# Designing a minibinder for a Flavobacteriales monooxygenase

The site on this antibiotic biosynthesis monooxygenase from Flavobacteriales posed a problem of mixed chemistry. Aromatic and aliphatic side chains lay among acids and bases, so a binder had to cover greasy surface without leaving nearby charges unpaired. All structures and binding outcomes here came from computational prediction, and none was measured experimentally.

Target sequence: MIVQTPSPPYYAVIFSSVRTEVSDDYIETDDHLMNIAKDIDGFYGMESARNELGIAVSYWRDLEAIDQWRHNADHGRAKVRAREEWYAAYKIRICKVEEDRGFVK

Starting binder: SEEERKELKKMLKEAKKKLKKVKKRLKHEKGGKRAAKRLTIIYEFAEGLYENGQLGLARIFLEYLAYKLNGVKPPKKIAYAFDRAMDFQPSV

Structure prediction before any mutation:
Amino acid sequence: MIVQTPSPPYYAVIFSSVRTEVSDDYIETDDHLMNIAKDIDGFYGMESARNELGIAVSYWRDLEAIDQWRHNADHGRAKVRAREEWYAAYKIRICKVEEDRGFVK
Amino acid sequence: SEEERKELKKMLKEAKKKLKKVKKRLKHEKGGKRAAKRLTIIYEFAEGLYENGQLGLARIFLEYLAYKLNGVKPPKKIAYAFDRAMDFQPSV
Repeated sequence: MIVQTPSPPYYAVIFSSVRTEVSDDYIETDDHLMNIAKDIDGFYGMESARNELGIAVSYWRDLEAIDQWRHNADHGRAKVRAREEWYAAYKIRICKVEEDRGFVK
Repeated sequence: SEEERKELKKMLKEAKKKLKKVKKRLKHEKGGKRAAKRLTIIYEFAEGLYENGQLGLARIFLEYLAYKLNGVKPPKKIAYAFDRAMDFQPSV
């Protein structure tokens, strides 16, 4: 599902990753994560898709909201272990969205 | 809610106990060391989310973990939510 955001500017965090183990493919009809995460301060939603390469893009009001989420969700032990055992590679890009355009048929 | 917090604390305790038992068994199995580390990662994310008041996200991790610790395939809704939540963790 395409995330609805306010008008720019806003921010996007792009998480591109390859995991150490293959994931099952399926089509999700419910957005259970979004229902739970909607109350995170400054969080607008997340789009994601994965086969071998996974790309997850989360949308945020500002850099402060991203930073607060990073600190509130970050536990160093889990993060270190995930880099060792869950992901073969990843890159995180924090971007300012200055303009957007959309279309719905 | 206070009810959800209490429920999740109990789930964390139960998951920790079961995880210890499963890890001991996995030490003696082929590929068990990797499996044990992956289960530990799920638990640690859930614990951190719980401690930081992210109760709904913690529940996603704990429900998924509970199925995995019992050797049962998680339902698609739970597995999908977990899969996306794993990529939602900052600085993974």

The 92-residue binder met the target mainly through its second and fourth helices, with help from the third. Each round made substitutions in the running best and was compared against it.

## Round 1: G48S, F88A

Think of G48S with F88A as a large downgrade to predicted binding. The binder's Phe88, in helix 4, had nestled among the target's Ile40, Phe43, Met46, Trp60 and Trp69. Alanine kept a backbone hydrogen bond to Trp69 but packed only against Met46. Binder position 48, in helix 2, grazed the target's His75 as either glycine or serine. Emptying the hydrophobic pocket was the likelier cause, and the starting design stayed.

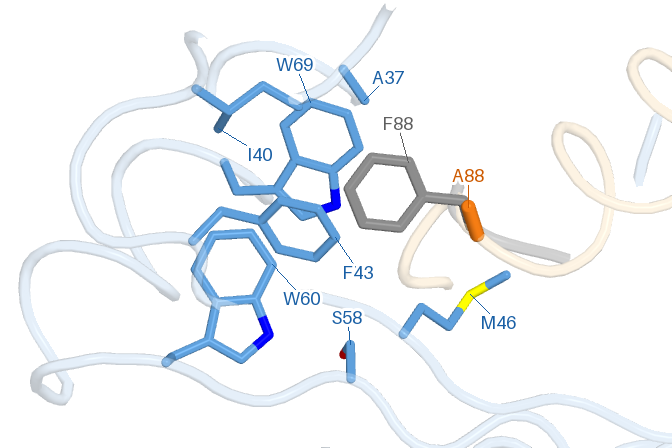
F88A beside the target's Ile40, Phe43, Met46, Trp60 and Trp69, with the old side chain gray, the new one orange and target residues blue. Here and below, any dashes link polar atoms that lie close in one sampled model; some don't hold up in repeat predictions, and the text doesn't count them.

## Round 2: Y80N, Q89M

The Y80N/Q89M variant was predicted to enhance affinity and became the running best. In binder helix 4, Tyr80 had rested on the target's Tyr26, whereas the smaller asparagine lay against Ile27. The binder's Gln89 had only brushed the target's Trp69 and Ala73, while methionine packed against Trp69 and His75. A flexible nonpolar chain plausibly suited those rings, though either substitution could have supplied the gain.

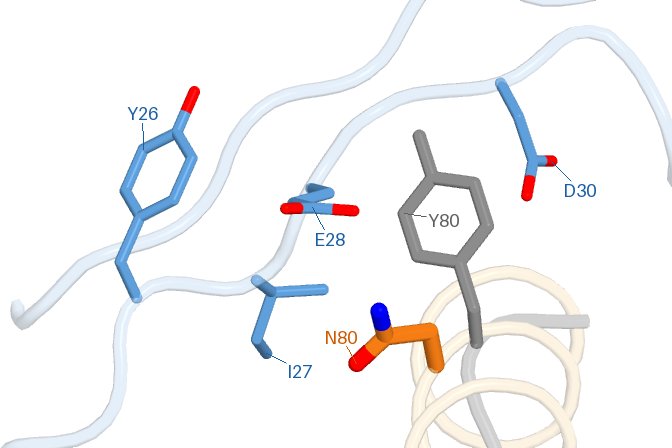
Y80N beside the target's Tyr26, Ile27, Glu28 and Asp30.

## Round 3: G71D, P90M

In terms of predicted binding, G71D with P90M improved on the running best, and both were carried forward. The binder's Pro90, near the end of helix 4, had touched the target's Arg83 and Tyr87. Methionine kept those neighbors and also reached Phe15 and Lys79. Binder position 71, in a loop, made no lasting contact before or after. The longer nonpolar reach at 90 was the more visible explanation, but it was not tested alone.

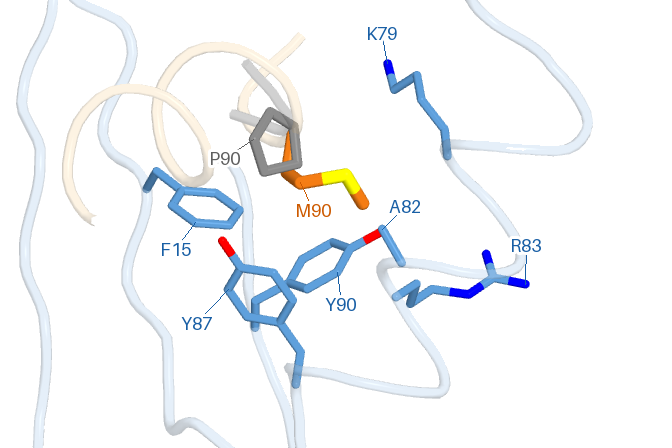
P90M among the target's Phe15, Lys79, Ala82, Arg83 and Tyr87.

## Round 4: R38K, T40D, I42M, L49T

R38K, T40D, I42M and L49T, all in binder helix 2, were expected to lower affinity and were dropped. The binder's Arg38 had formed salt bridges with the target's Glu21 and Glu85 and hydrogen-bonded to the Glu85 backbone. Lysine kept only the Glu21 bridge among these, perhaps because its single amine could not span both acids. Binder position 42 stayed on the target's Trp86, position 40 remained marginal, and Thr49 lost leucine's faint touch on the target's His75.

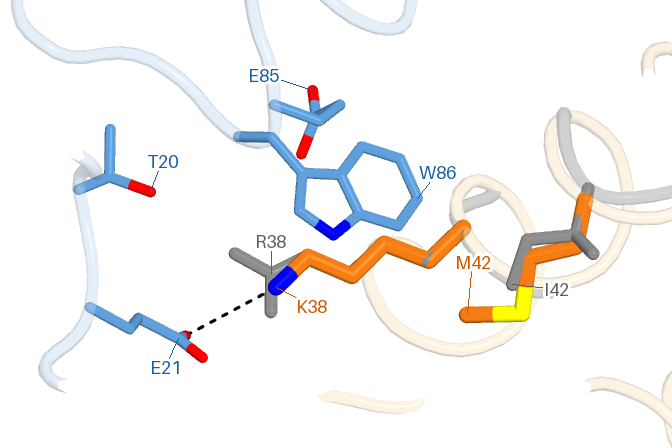
R38K and I42M near the target's Glu21, Glu85 and Trp86.

## Round 5: I60V, D83M, R84E, F88N

Think of I60V, D83M, R84E and F88N together as a predicted downgrade, so none was kept. In binder helix 4, Met83 forfeited aspartate's salt bridges to the target's Arg19 and Arg50. Glu84 lost arginine's bridge to the target's Asp30 and its hydrogen bonds to Ser48 and the nearby backbone. Asn88 hydrogen-bonded to the target's Trp69 but left much of the greasy pocket vacant. In helix 3, Val60 still met the target's Ile36. Any of the helix 4 changes could have accounted for the loss.

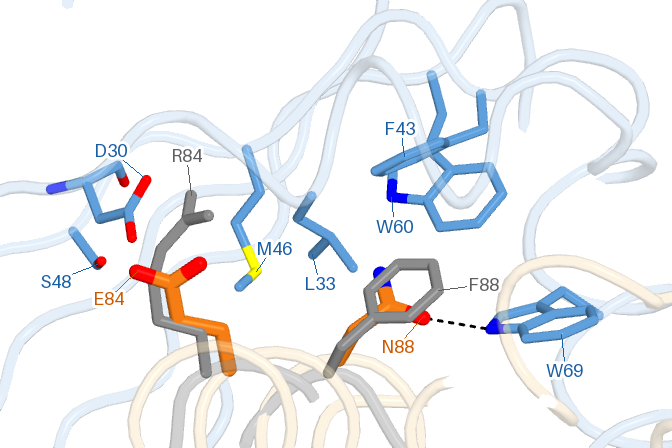
R84E and F88N near the target's Asp30, Met46, Ser48, Trp60 and Trp69.

## Round 6: R34K, K37R, F45L, F88L

The variant with R34K, K37R, F45L and F88L was predicted to raise affinity and became the running best. In binder helix 2, Lys34 formed a salt bridge to the target's Glu21 that arginine had not made, and Arg37 preserved the bridge to Glu85. Leu45 retained the target's His75 and Ala78 but gave up Lys79 and Ala82.

The binder's Leu88 covered less than phenylalanine had, yet still packed against the target's Phe43, Met46 and Trp69. Alongside the alanine and asparagine results, this suggested that the pocket needed nonpolar bulk but no ring. The new salt bridge may have helped, though no substitution could be credited alone.

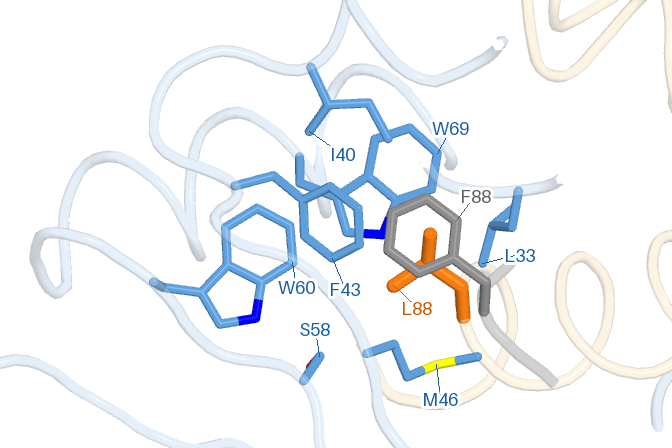
F88L among the target's Leu33, Ile40, Phe43, Met46, Trp60 and Trp69.

## Round 7: I41L, A85V

In terms of predicted binding, I41L with A85V was neither a gain nor a loss, and the running best stood. In binder helix 2, Leu41 kept isoleucine's packing against the target's Arg81, Glu85 and Trp86 but missed Ala82. In helix 4, valine at 85 only skimmed the target's Leu33 and Ile36, adding little to alanine. Both swaps preserved nonpolar character, which probably explained the tolerance.

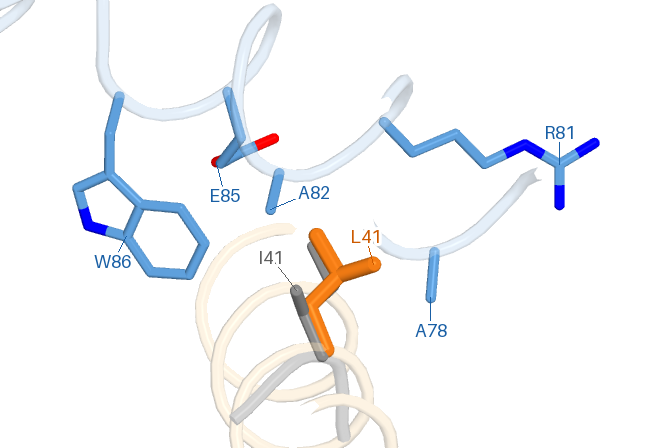
I41L beside the target's Arg81, Ala82, Glu85 and Trp86.

## Round 8: L45M, Q54I

L45M and Q54I in the binder were expected to leave affinity about the same and were not adopted. Met45 added the target's Lys79 to leucine's contacts with His75 and Ala78. In the loop after binder helix 2, Ile54 added the target's Ile40 to glutamine's contacts with Trp69 and Asn72. The extra packing brought no clear predicted benefit.

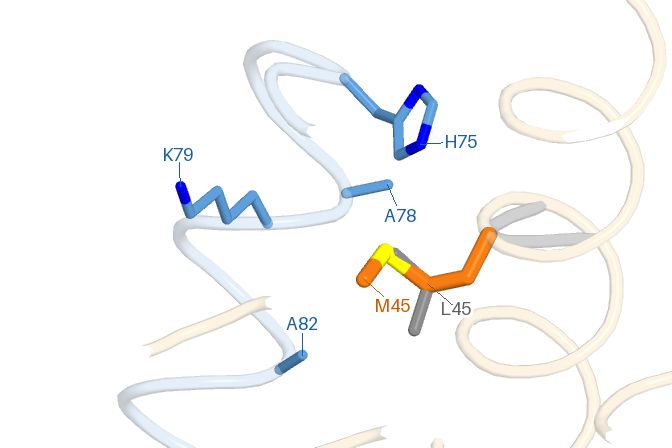
L45M beside the target's His75, Ala78, Lys79 and Ala82.

## Round 9: L49T, L57I

Think of L49T with L57I as neutral for predicted binding, leaving the running best unchanged. The binder's Thr49 packed against the target's His75, as leucine had, and Ile57 in helix 3 kept the target's Ile40 and Trp69. Both sites seemed to accept a branched replacement. This also made L49T a less likely culprit in round 4, although the surrounding sequence had since changed.

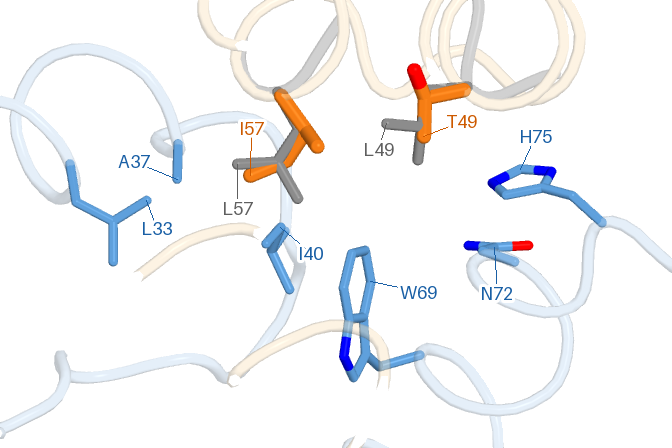
L57I and L49T near the target's Ile40, Trp69 and His75.

## Round 10: R38G, G48A, L49S, R84K

The variant with R38G, G48A, L49S and R84K was predicted to lower affinity and was set aside. Glycine at binder position 38 lost the salt bridges to the target's Glu21 and Glu85. The binder's Lys84 hydrogen-bonded to the target's Thr29 but lost arginine's polar links to Asp30, Met46 and Ser48. Positive charge alone apparently could not replace a group that donates hydrogen bonds in several directions. The binder's Ala48 packed against the target's His75 and Ser49 hydrogen-bonded to it, without rescuing the variant.

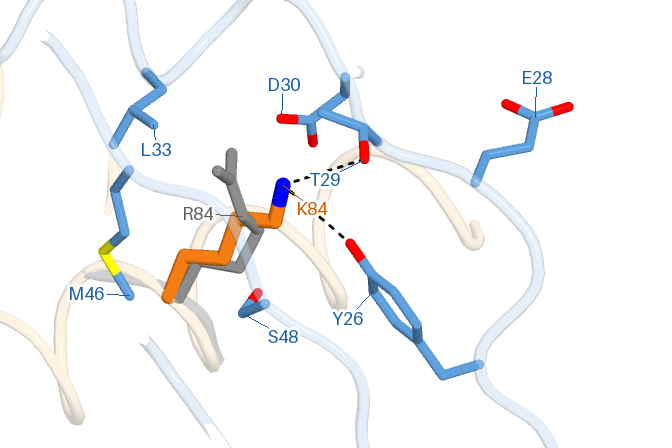
R84K beside the target's Thr29, Asp30, Leu33, Met46 and Ser48.

## Round 11: Q54M, G56S

In terms of predicted binding, Q54M with G56S was level with the running best and was not kept. The binder's Met54 added the target's Asp39 to its existing neighbors, Trp69 and Asn72. In helix 3, Ser56 kept glycine's backbone bond to Asp39 and added hydrogen bonds to that residue and the target's Ile36 backbone. Meanwhile the binder's Asn80 lost its bonds to the target's Glu28 and Asp30, possibly offsetting the gains.

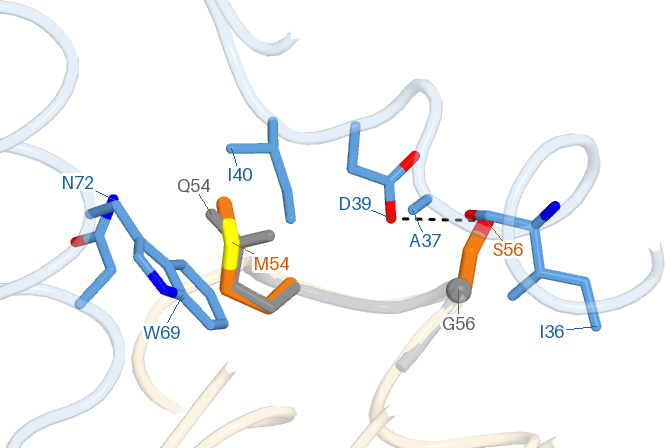
Q54M and G56S near the target's Ile36, Asp39, Trp69 and Asn72.

## Round 12: I41N, L45D, M90Q, S91V

I41N, L45D, M90Q and S91V in the binder were expected to lower affinity sharply and were discarded. Asn41 hydrogen-bonded to the target's Arg81 and Glu85 but left Ala82 and Trp86. Asp45 paired with Arg81 but left the target's His75. Gln90 kept the target's Phe15 and Tyr87 while losing packing against Lys79, Ala82 and Arg83. Val91 lay on the target's Val13, Trp60 and Trp69, where serine had met Phe15. The new polar bonds probably failed to repay the lost hydrophobic cover and the cost of shedding water.

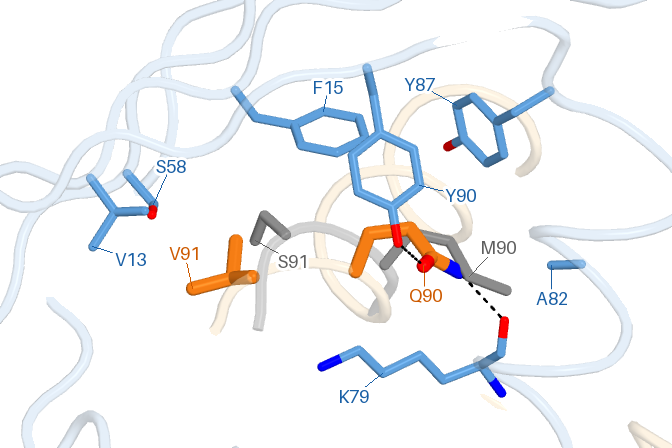
M90Q and S91V near the target's Val13, Phe15, Lys79, Ala82 and Tyr87.

## Round 13: R38L, L45F

Think of R38L with L45F as a downgrade to predicted binding, so neither went forward. The binder's Leu38 still packed against the target's Glu85 and Trp86 but could form no salt bridges, and the binder's Lys34 also let go of the target's Glu21. Phe45 regained the target's Lys79 and Ala82. Lost charge pairing fitted the other results at 38, although restoring phenylalanine might also have undone part of round 6's gain.

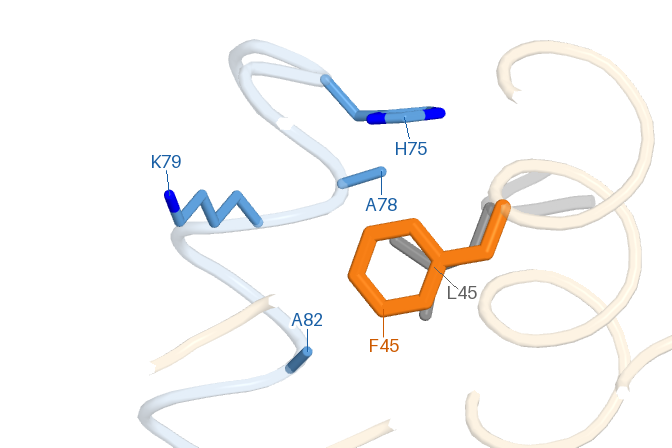
L45F beside the target's His75, Ala78, Lys79 and Ala82.

## Round 14: K77Y, D87E

The K77Y/D87E variant, altered in binder helix 4, was predicted to be affinity-lowering and was dropped. Tyr77 rested on the target's His32, as lysine had. Glu87 kept aspartate's salt bridges to the target's Arg19 and Arg50 and gained packing against Ala56 and Tyr87, but lost a backbone bond to Tyr87. The binder's Asn80 and Asp83 lost hydrogen bonds too. The longer acid may have nudged the helix, though the contacts did not settle the cause.

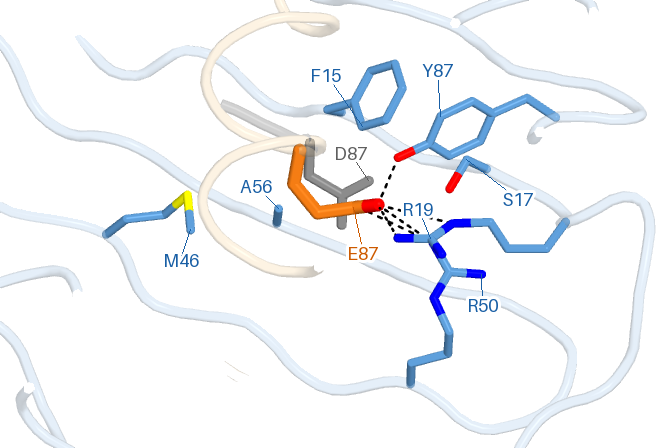
D87E among the target's Phe15, Arg19, Arg50, Ala56 and Tyr87.

## Round 15: A85Y, D87E

In terms of predicted binding, A85Y with D87E was a step backward, and the running best remained. The binder's Tyr85 reached the target's Leu33 and Ala37, where alanine had made little contact. Glu87 again kept both salt bridges, but now lost all hydrogen bonding to the target's Tyr87, and the binder's Asn80 again lost bonds. Two losses sharing D87E suggested that side-chain length mattered here, without isolating it.

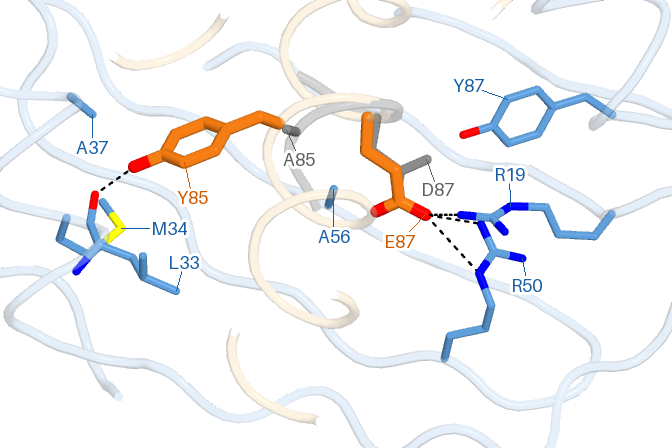
D87E and A85Y near the target's Arg19, Leu33, Ala37, Arg50 and Tyr87.

## Round 16: N52Y, Q54H

N52Y and Q54H in the binder were expected to leave affinity intact and were not retained. At the end of helix 2, Tyr52 traded asparagine's hydrogen bond to the target's Asn72 backbone for packing against His75. His54 made its own bond to Asn72 and added the target's Ile40. The binder's Leu45 and Leu49 both left His75, so contacts seemed mostly to have been exchanged.

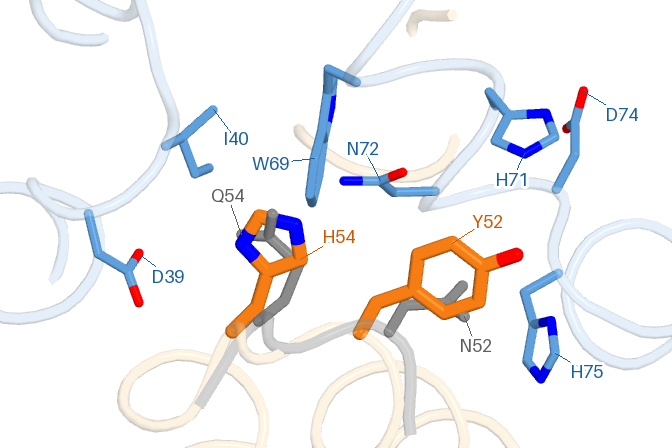
Q54H and N52Y near the target's Ile40, Trp69, Asn72 and His75.

## The overall best design

The best design came from round 6 and carried R34K, K37R, F45L, G71D, Y80N, F88L, Q89M and P90M. Its predicted binding was far better than the starting design's, and its interface was modelled with confidence.

Final binder: SEEERKELKKMLKEAKKKLKKVKKRLKHEKGGKKAARRLTIIYELAEGLYENGQLGLARIFLEYLAYKLNDVKPPKKIANAFDRAMDLMMSV

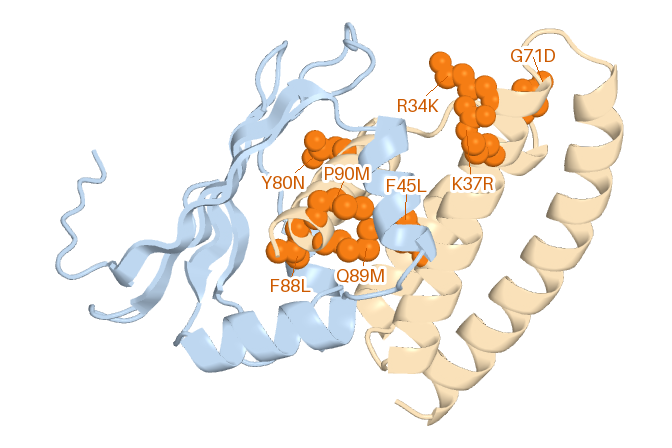
The final complex, with the target pale blue, the binder pale orange and side chains that differ from the start as orange spheres.

## What this target wants from a binder

The predictions favored nonpolar bulk at binder position 88, with leucine sufficient for the target's Phe43, Met46 and Trp69. They favored methionine at binder position 90 against the target's Phe15 and Tyr87, isoleucine or leucine at 41 against Trp86, and leucine or methionine at 45 against His75 and Ala78.

Around these, the predictions favored precise charge pairing. The binder's Arg38, flanked by Lys34 and Arg37, served the target's Glu21 and Glu85. The binder's Arg84 engaged the target's Asp30, Met46 and Ser48, while its Asp83 and Asp87 faced the target's Arg19 and Arg50. Binder positions 52, 54, 56 and 57 accepted the changes tried, without predicted gain.

Substitutions were always tested in groups, so the cautions are inferences. The predictions argued against alanine at binder position 88, polar residues at 41, 45, 88 and 90, replacing Arg38 or Arg84 even with lysine, and lengthening Asp87 to glutamate.